Side-chain replacements in a minibinder against Actinomycetes NIF3

The site on NGG1p interacting factor NIF3, from Actinomycetes, offered a binder little to grip. Its helical portion was mostly alanine, a surface of methyl groups, and its loops supplied more polar side chains and backbone. The chemical problem was to cover a shallow nonpolar patch while satisfying the polar groups beside it. No binding was measured for this account; every structure and effect is a prediction.

Target sequence: MLVIVCFVPLSHADAVRAALAGAGAGAMGAYTACSFSSSGEGRFRPEAGSTPFVGAEGQISVVDEVRVECVCPRELARAALEAMIAAHPYEEPAYHCYEALTLADLG

Starting binder, 76 residues: SLEEIAFAAVRENARITLRLVREAYRSRDRDRALRARLRRKMEPLLRYLPILAARYGGEAEEFYEFLLREYRRYFQ

In the binder's first helix, L2 and I5 lay against target A18, with I5 also reaching target D14 and A15. Binder A9 and V10 covered target A87, N13 hydrogen-bonded to the backbone of target A86 and H88, and binder L20 met target T51. In the second helix, R37 reached target G49 and E91, while binder P44, L45, R47 and Y48 lay along the target helix from E82 to A86.

Each mutant was made from, and compared with, the best design up to that point, called the reference. Replacements always refer to the binder, and target residues are marked as such.

(1) I5→M/A6→T/L45→Y/R47→H weakened predicted binding. In the reference, I5 rested on target D14, A15 and A18, binder A6 grazed the same helix, L45 met target A86, and R47 formed a salt bridge with target E82. The mutant could not be placed reliably, so its contacts were unknown. Added bulk at positions 6 and 45 may have held the helices off the surface, but no replacement was tested alone.

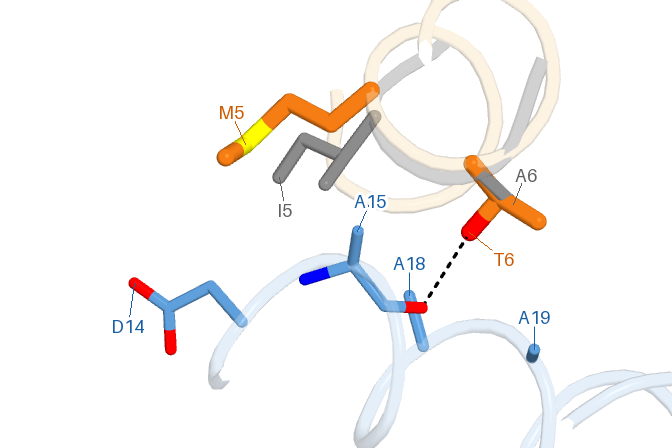
I5→M and A6→T beside target D14, A15, A18 and A19, with old side chains gray, new ones orange and target residues blue. These views use one predicted model apiece and draw its polar contacts as dashes; some don't hold up in repeat predictions, and the text doesn't count them.

(2) R37→G was predicted to be neutral and was not kept. Arginine had hydrogen-bonded to the backbone of target G49 and paired with target E91, whereas glycine made no lasting contact. These interactions apparently gave little net benefit, perhaps because ordering and desolvating a long charged side chain cost about as much as they returned.

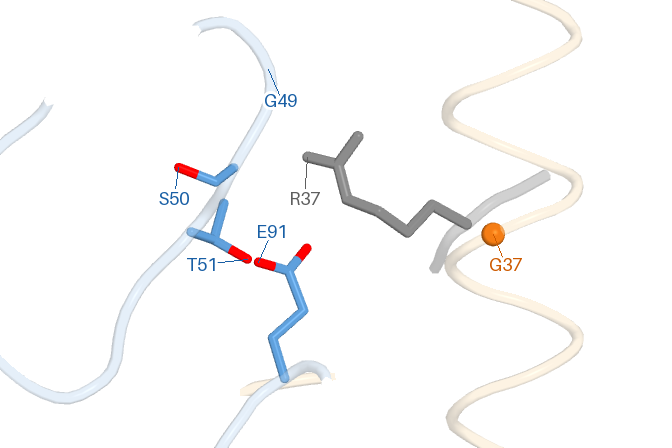
R37→G beside target G49, S50, T51 and E91.

(3) A6→Q/R37→Q made a much poorer predicted binder, with no dependable pose. A6 had lightly touched target A15, A18 and A19, and binder R37 had reached the target's loops. Since removing the arginine side chain had been tolerated, crowding by glutamine at position 6 was the likelier cause, although a penalty from Q37 could not be excluded.

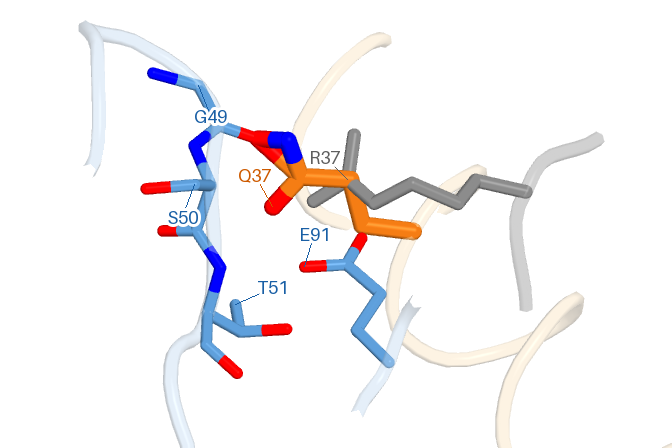
R37→Q with target G49, S50, T51 and E91.

(4) With L2→F/I5→M/L20→I/R47→P, predicted affinity was far lower. L2 and I5 had shared target A18, L20 had met target T51, and R47 had paired with target E82. The mutant's position was uncertain. Proline lacks the amide hydrogen that a helix uses, so it may have distorted the second helix, but the other replacements could also have contributed.

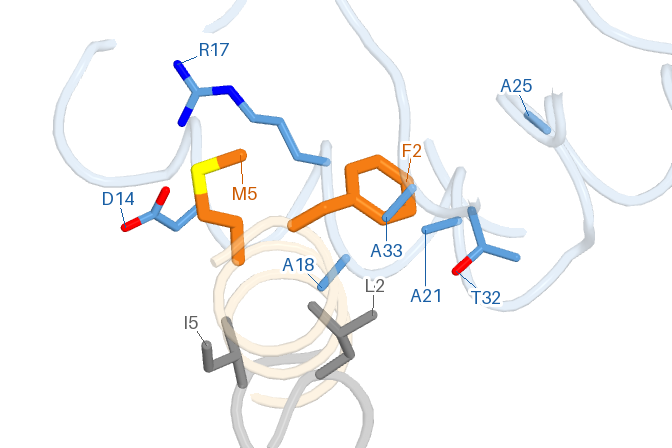
L2→F and I5→M, overlaid on the reference pose, near target D14, R17, A18 and A21.

(5) E12→I/L45→P/R47→K/R55→E was predicted to be strongly deleterious. E12 and R55 had only brushed target H12 and G22, respectively, while binder L45 and R47 had rested on target A86 and E82. No trustworthy complex emerged. A new proline within the helix was again a suspect, though its effect could not be separated from the altered charges.

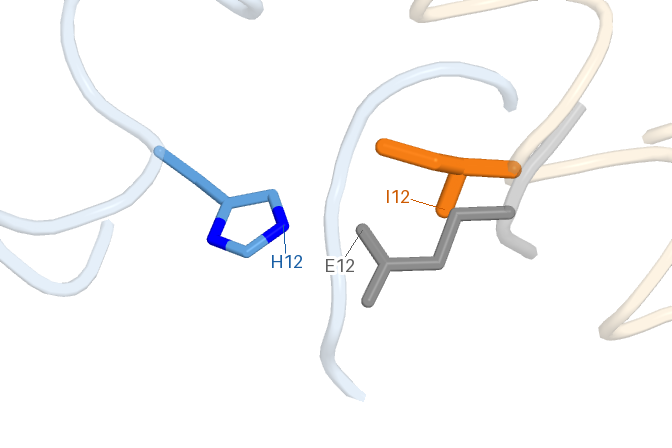
E12→I, overlaid on the reference pose, next to target H12.

(6) The A9→Y/R37→H mutant was much less likely to bind, by the model. A9 had sat directly on target A87, and R37 had contacted target G49 and E91; the new contacts could not be assigned. A tyrosine ring probably did not fit where two alanines had met, though the histidine's share remained unknown.

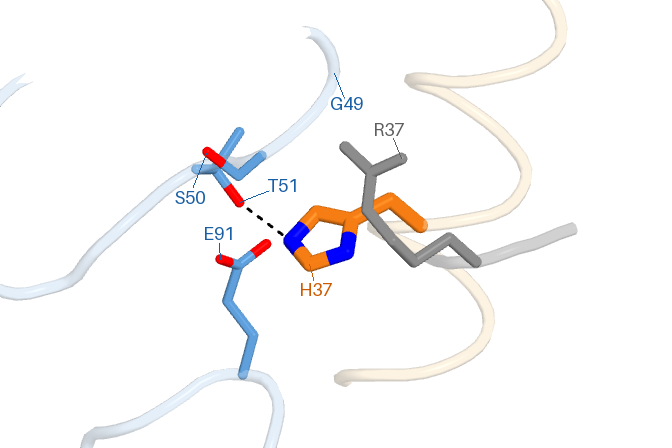
R37→H near target G49, S50, T51 and E91.

(7) I5→M/R47→E lowered predicted affinity and left the pose unresolved. Glutamate put a negative charge where arginine had paired with target E82, which suggested repulsion. Methionine also exchanged the compact isoleucine on target D14, A15 and A18 for a more flexible chain. Either could have been responsible.

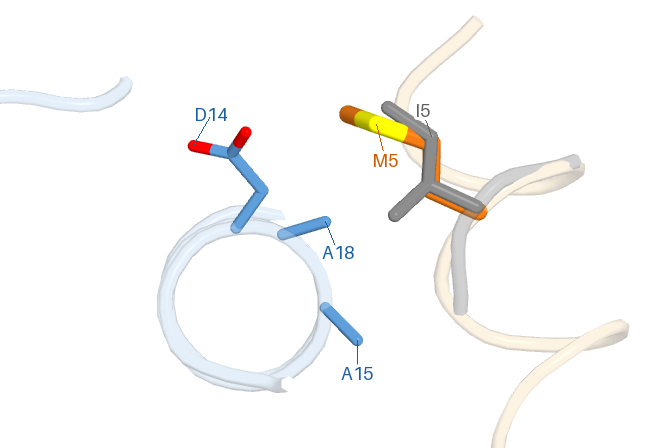
I5→M against target D14, A15 and A18.

(8) For E12→T/Y48→W, predicted binding was much weaker. E12 had scarcely reached target H12, but Y48 had spanned target A19, A83 and A86. With no reliable structure for the mutant, the simplest inference was that the indole was too large for this space, although threonine's low helix propensity may have added to the loss.

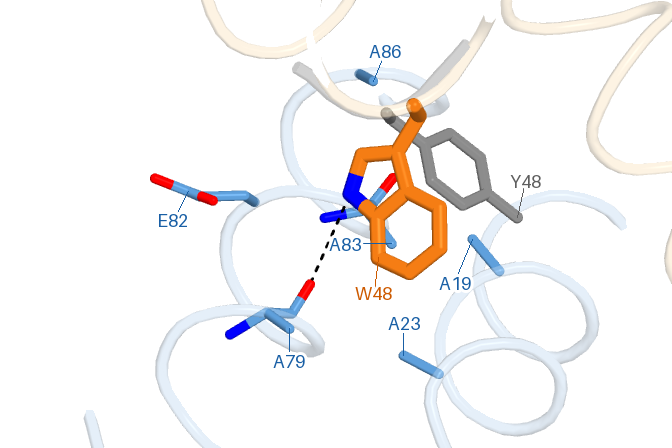
Y48→W among target A19, A23, A79, E82, A83 and A86.

(9) Y48→F gave a better predicted binder, which became the reference. Phenylalanine kept the contacts with target A19, A83 and A86, and binder R55 now settled against target G22. Only the hydroxyl had been removed. The alanine patch presumably suited the ring but offered little compensation for burying a polar group.

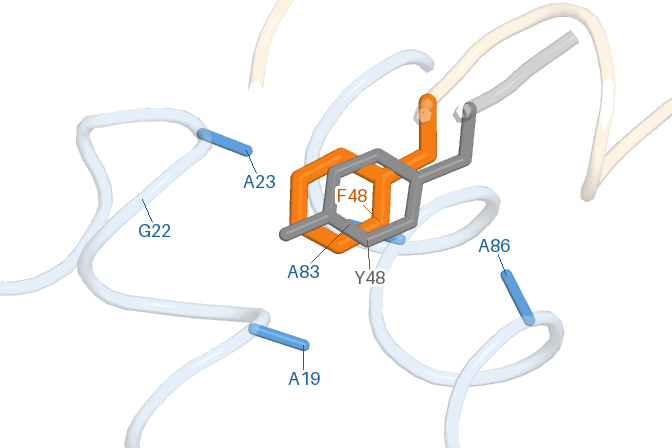
Y48→F among target A19, G22, A23, A83 and A86.

(10) I5→E/A9→I sharply reduced predicted affinity, and no clear binding mode remained. I5 had lain on target D14, A15 and A18, so glutamate would have faced another carboxylate and nonpolar methyl groups. Isoleucine at position 9 added branched bulk where alanine had met target A87. Both were plausible causes.

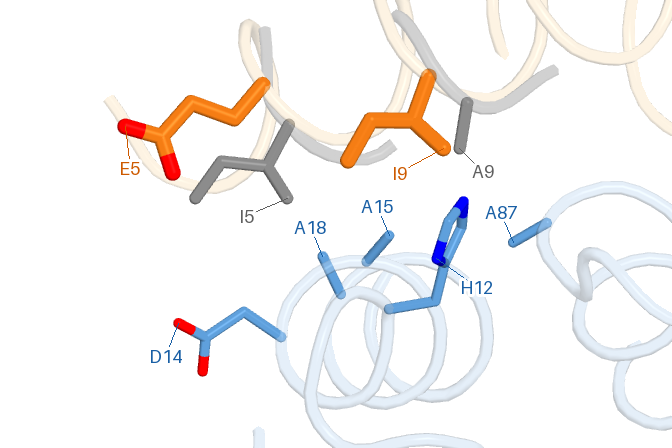
I5→E and A9→I with target H12, D14, A15, A18 and A87.

(11) V10→I alone was predicted to be highly deleterious. Valine had fitted against target A86 and A87, whereas the isoleucine mutant could not be positioned with confidence. So large an effect from one added methylene suggested tight packing, with no flexible target side chain to move aside.

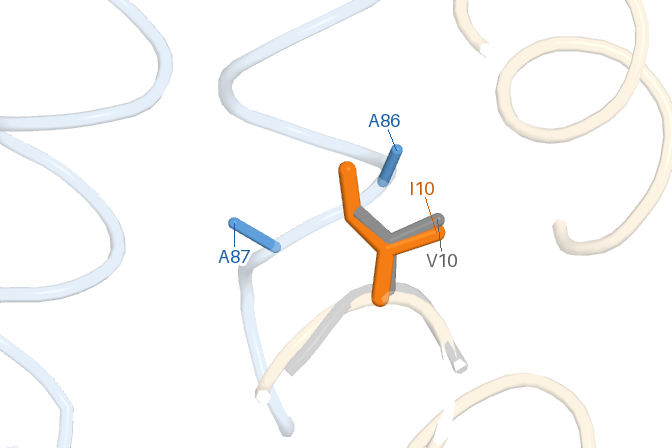
V10→I against target A86 and A87.

(12) R47→A/Y56→A strengthened predicted binding, and both replacements were carried forward. R47 had formed a salt bridge with target E82 but had also lain near the like charge of target R78. Alanine still touched target E82, without either charge interaction. Position 56 lost its faint contact with target G22, and binder A6 gained packing on target A19. Relief of repulsion or closer seating might explain the gain, but neither replacement could be credited alone.

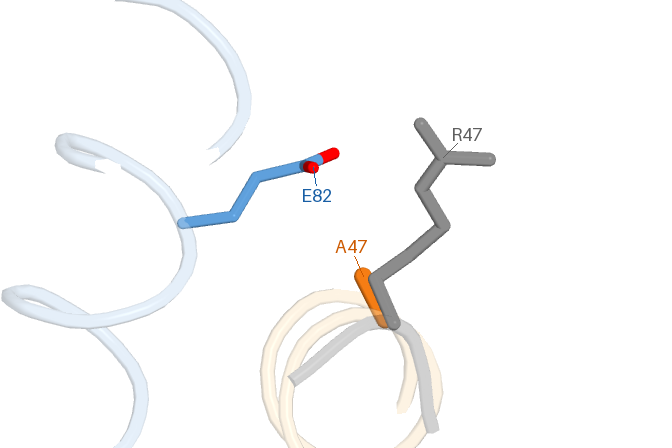
R47→A beside target E82.

(13) F48→L made the design far less likely to bind, by the model. Phenylalanine had bridged target A19, A83 and A86, and the leucine mutant had no well-defined pose. Hydrophobicity alone seemed insufficient: the shorter, branched side chain probably could not cover these alanines as a flat ring did.

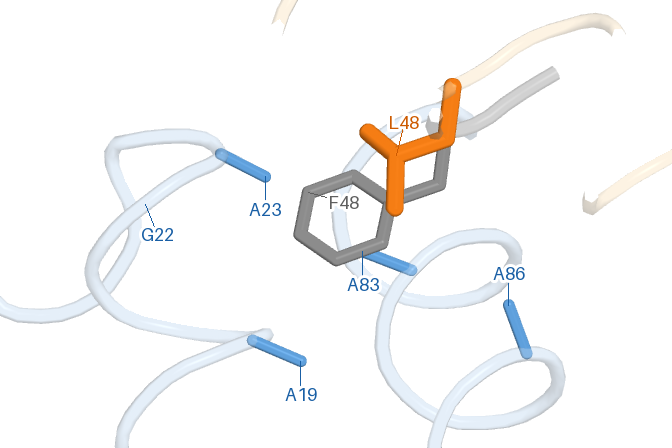
F48→L among target A19, G22, A23, A83 and A86.

(14) A6→S/L45→V produced a far poorer predicted binder, whose contacts could not be read. A6 had nestled against target A18 and A19, and binder L45 against target A86. Serine may have brought an unsatisfied hydroxyl into a nonpolar contact. Both new residues also favor helices less than those they replaced.

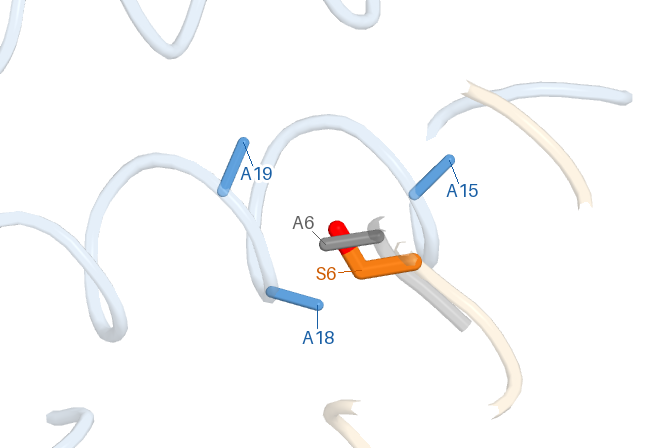
A6→S, overlaid on the reference pose, with target A15, A18 and A19.

(15) E3→D/L20→R was predicted to be beneficial and became the reference. Neither E3 nor L20 had held a stable contact in the preceding reference. R20 lay against target T51, hydrogen-bonded to it and formed a salt bridge with target E91, while D3 only grazed target G22. Binder N13 gained a hydrogen bond to the backbone of target A87, and R55 lost one to that of target G22. Arginine's fit to the polar loops was the more persuasive explanation, but it was not tested separately.

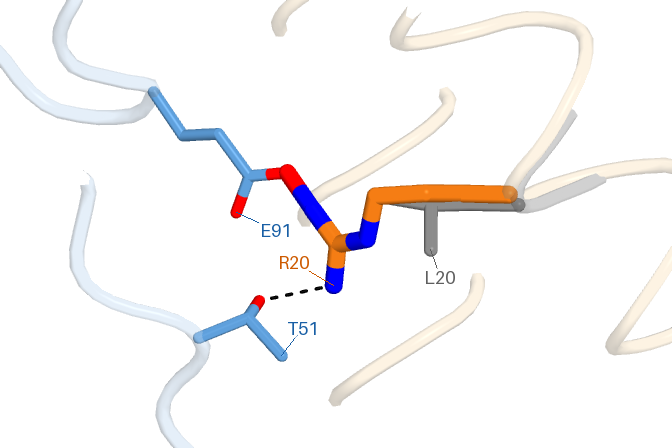
L20→R with target T51 and E91.

(16) Predicted affinity was higher with K41→R/L45→A/A47→R/A56→L, and all four were kept. R41 retained lysine's hydrogen bonds to the backbone of target I85 and H88, but not the one to target Y90. A45 only skimmed target A86, which binder P44 now contacted. R47 leaned on target E82 without its earlier salt bridge, and L56 made no persistent contact. Binder R55 exchanged packing on target G22 for a backbone hydrogen bond, and binder R40 lost a salt bridge with target E92. These mixed changes did not clearly explain the improvement.

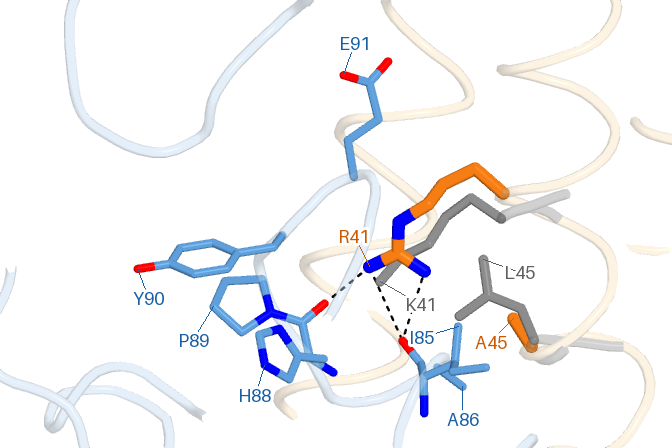
K41→R and L45→A near target I85, A86, H88, P89, Y90 and E91.

(17) D3→N/I5→T/A9→L/R55→L left predicted binding much weaker and the pose in doubt. D3 had grazed target G22, I5 had covered target A15 and A18, binder A9 had met target A87, and R55 had hydrogen-bonded to the backbone of target G22. Crowding at position 9 would agree with mutants 6 and 10, but reduced nonpolar contact at position 5 or loss of the arginine's hydrogen bond could also have mattered.

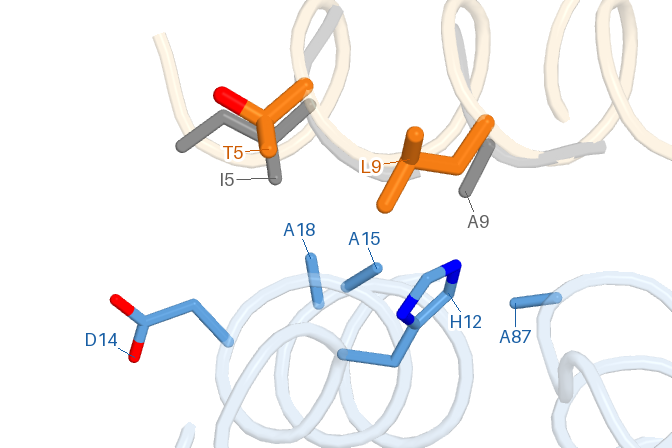
I5→T and A9→L with target H12, D14, A15, A18 and A87.

The best design was mutant 16, a far better predicted binder than the start, with a confidently modelled interface. Its net replacements were E3→D/L20→R/K41→R/L45→A/Y48→F/Y56→L, position 47 having returned to arginine.

Final binder sequence: SLDEIAFAAVRENARITLRRVREAYRSRDRDRALRARLRRRMEPALRFLPILAARLGGEAEEFYEFLLREYRRYFQ

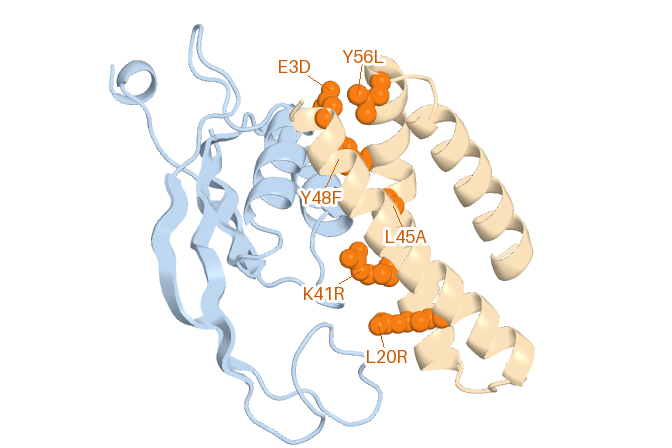
The whole final complex, with the target pale blue, the binder pale orange and side chains that differ from the start as orange spheres.

The predictions favored a closely fitted nonpolar center over the target's alanines. Single replacements gave the firmest evidence: at binder position 48, phenylalanine was preferred to tyrosine and strongly to leucine, and at position 10, valine was strongly preferred to isoleucine. Combined replacements suggested keeping alanine at positions 6 and 9 and isoleucine at position 5, with L2 and P44 completing the packing.

Around that center, the favored design used hydrogen-bond donors. Binder N13 and R41 engaged the target backbone between I85 and H88, binder R20 reached target T51, and R55 met the backbone of target G22. Salt bridges seemed less important, since R37 could be removed without a predicted cost and improved designs carried either alanine or arginine at position 47. The changes to avoid, inferred mostly from combined replacements, were extra bulk or polar groups against the alanine surface, new prolines in the second helix, and acidic side chains facing target D14 or E82.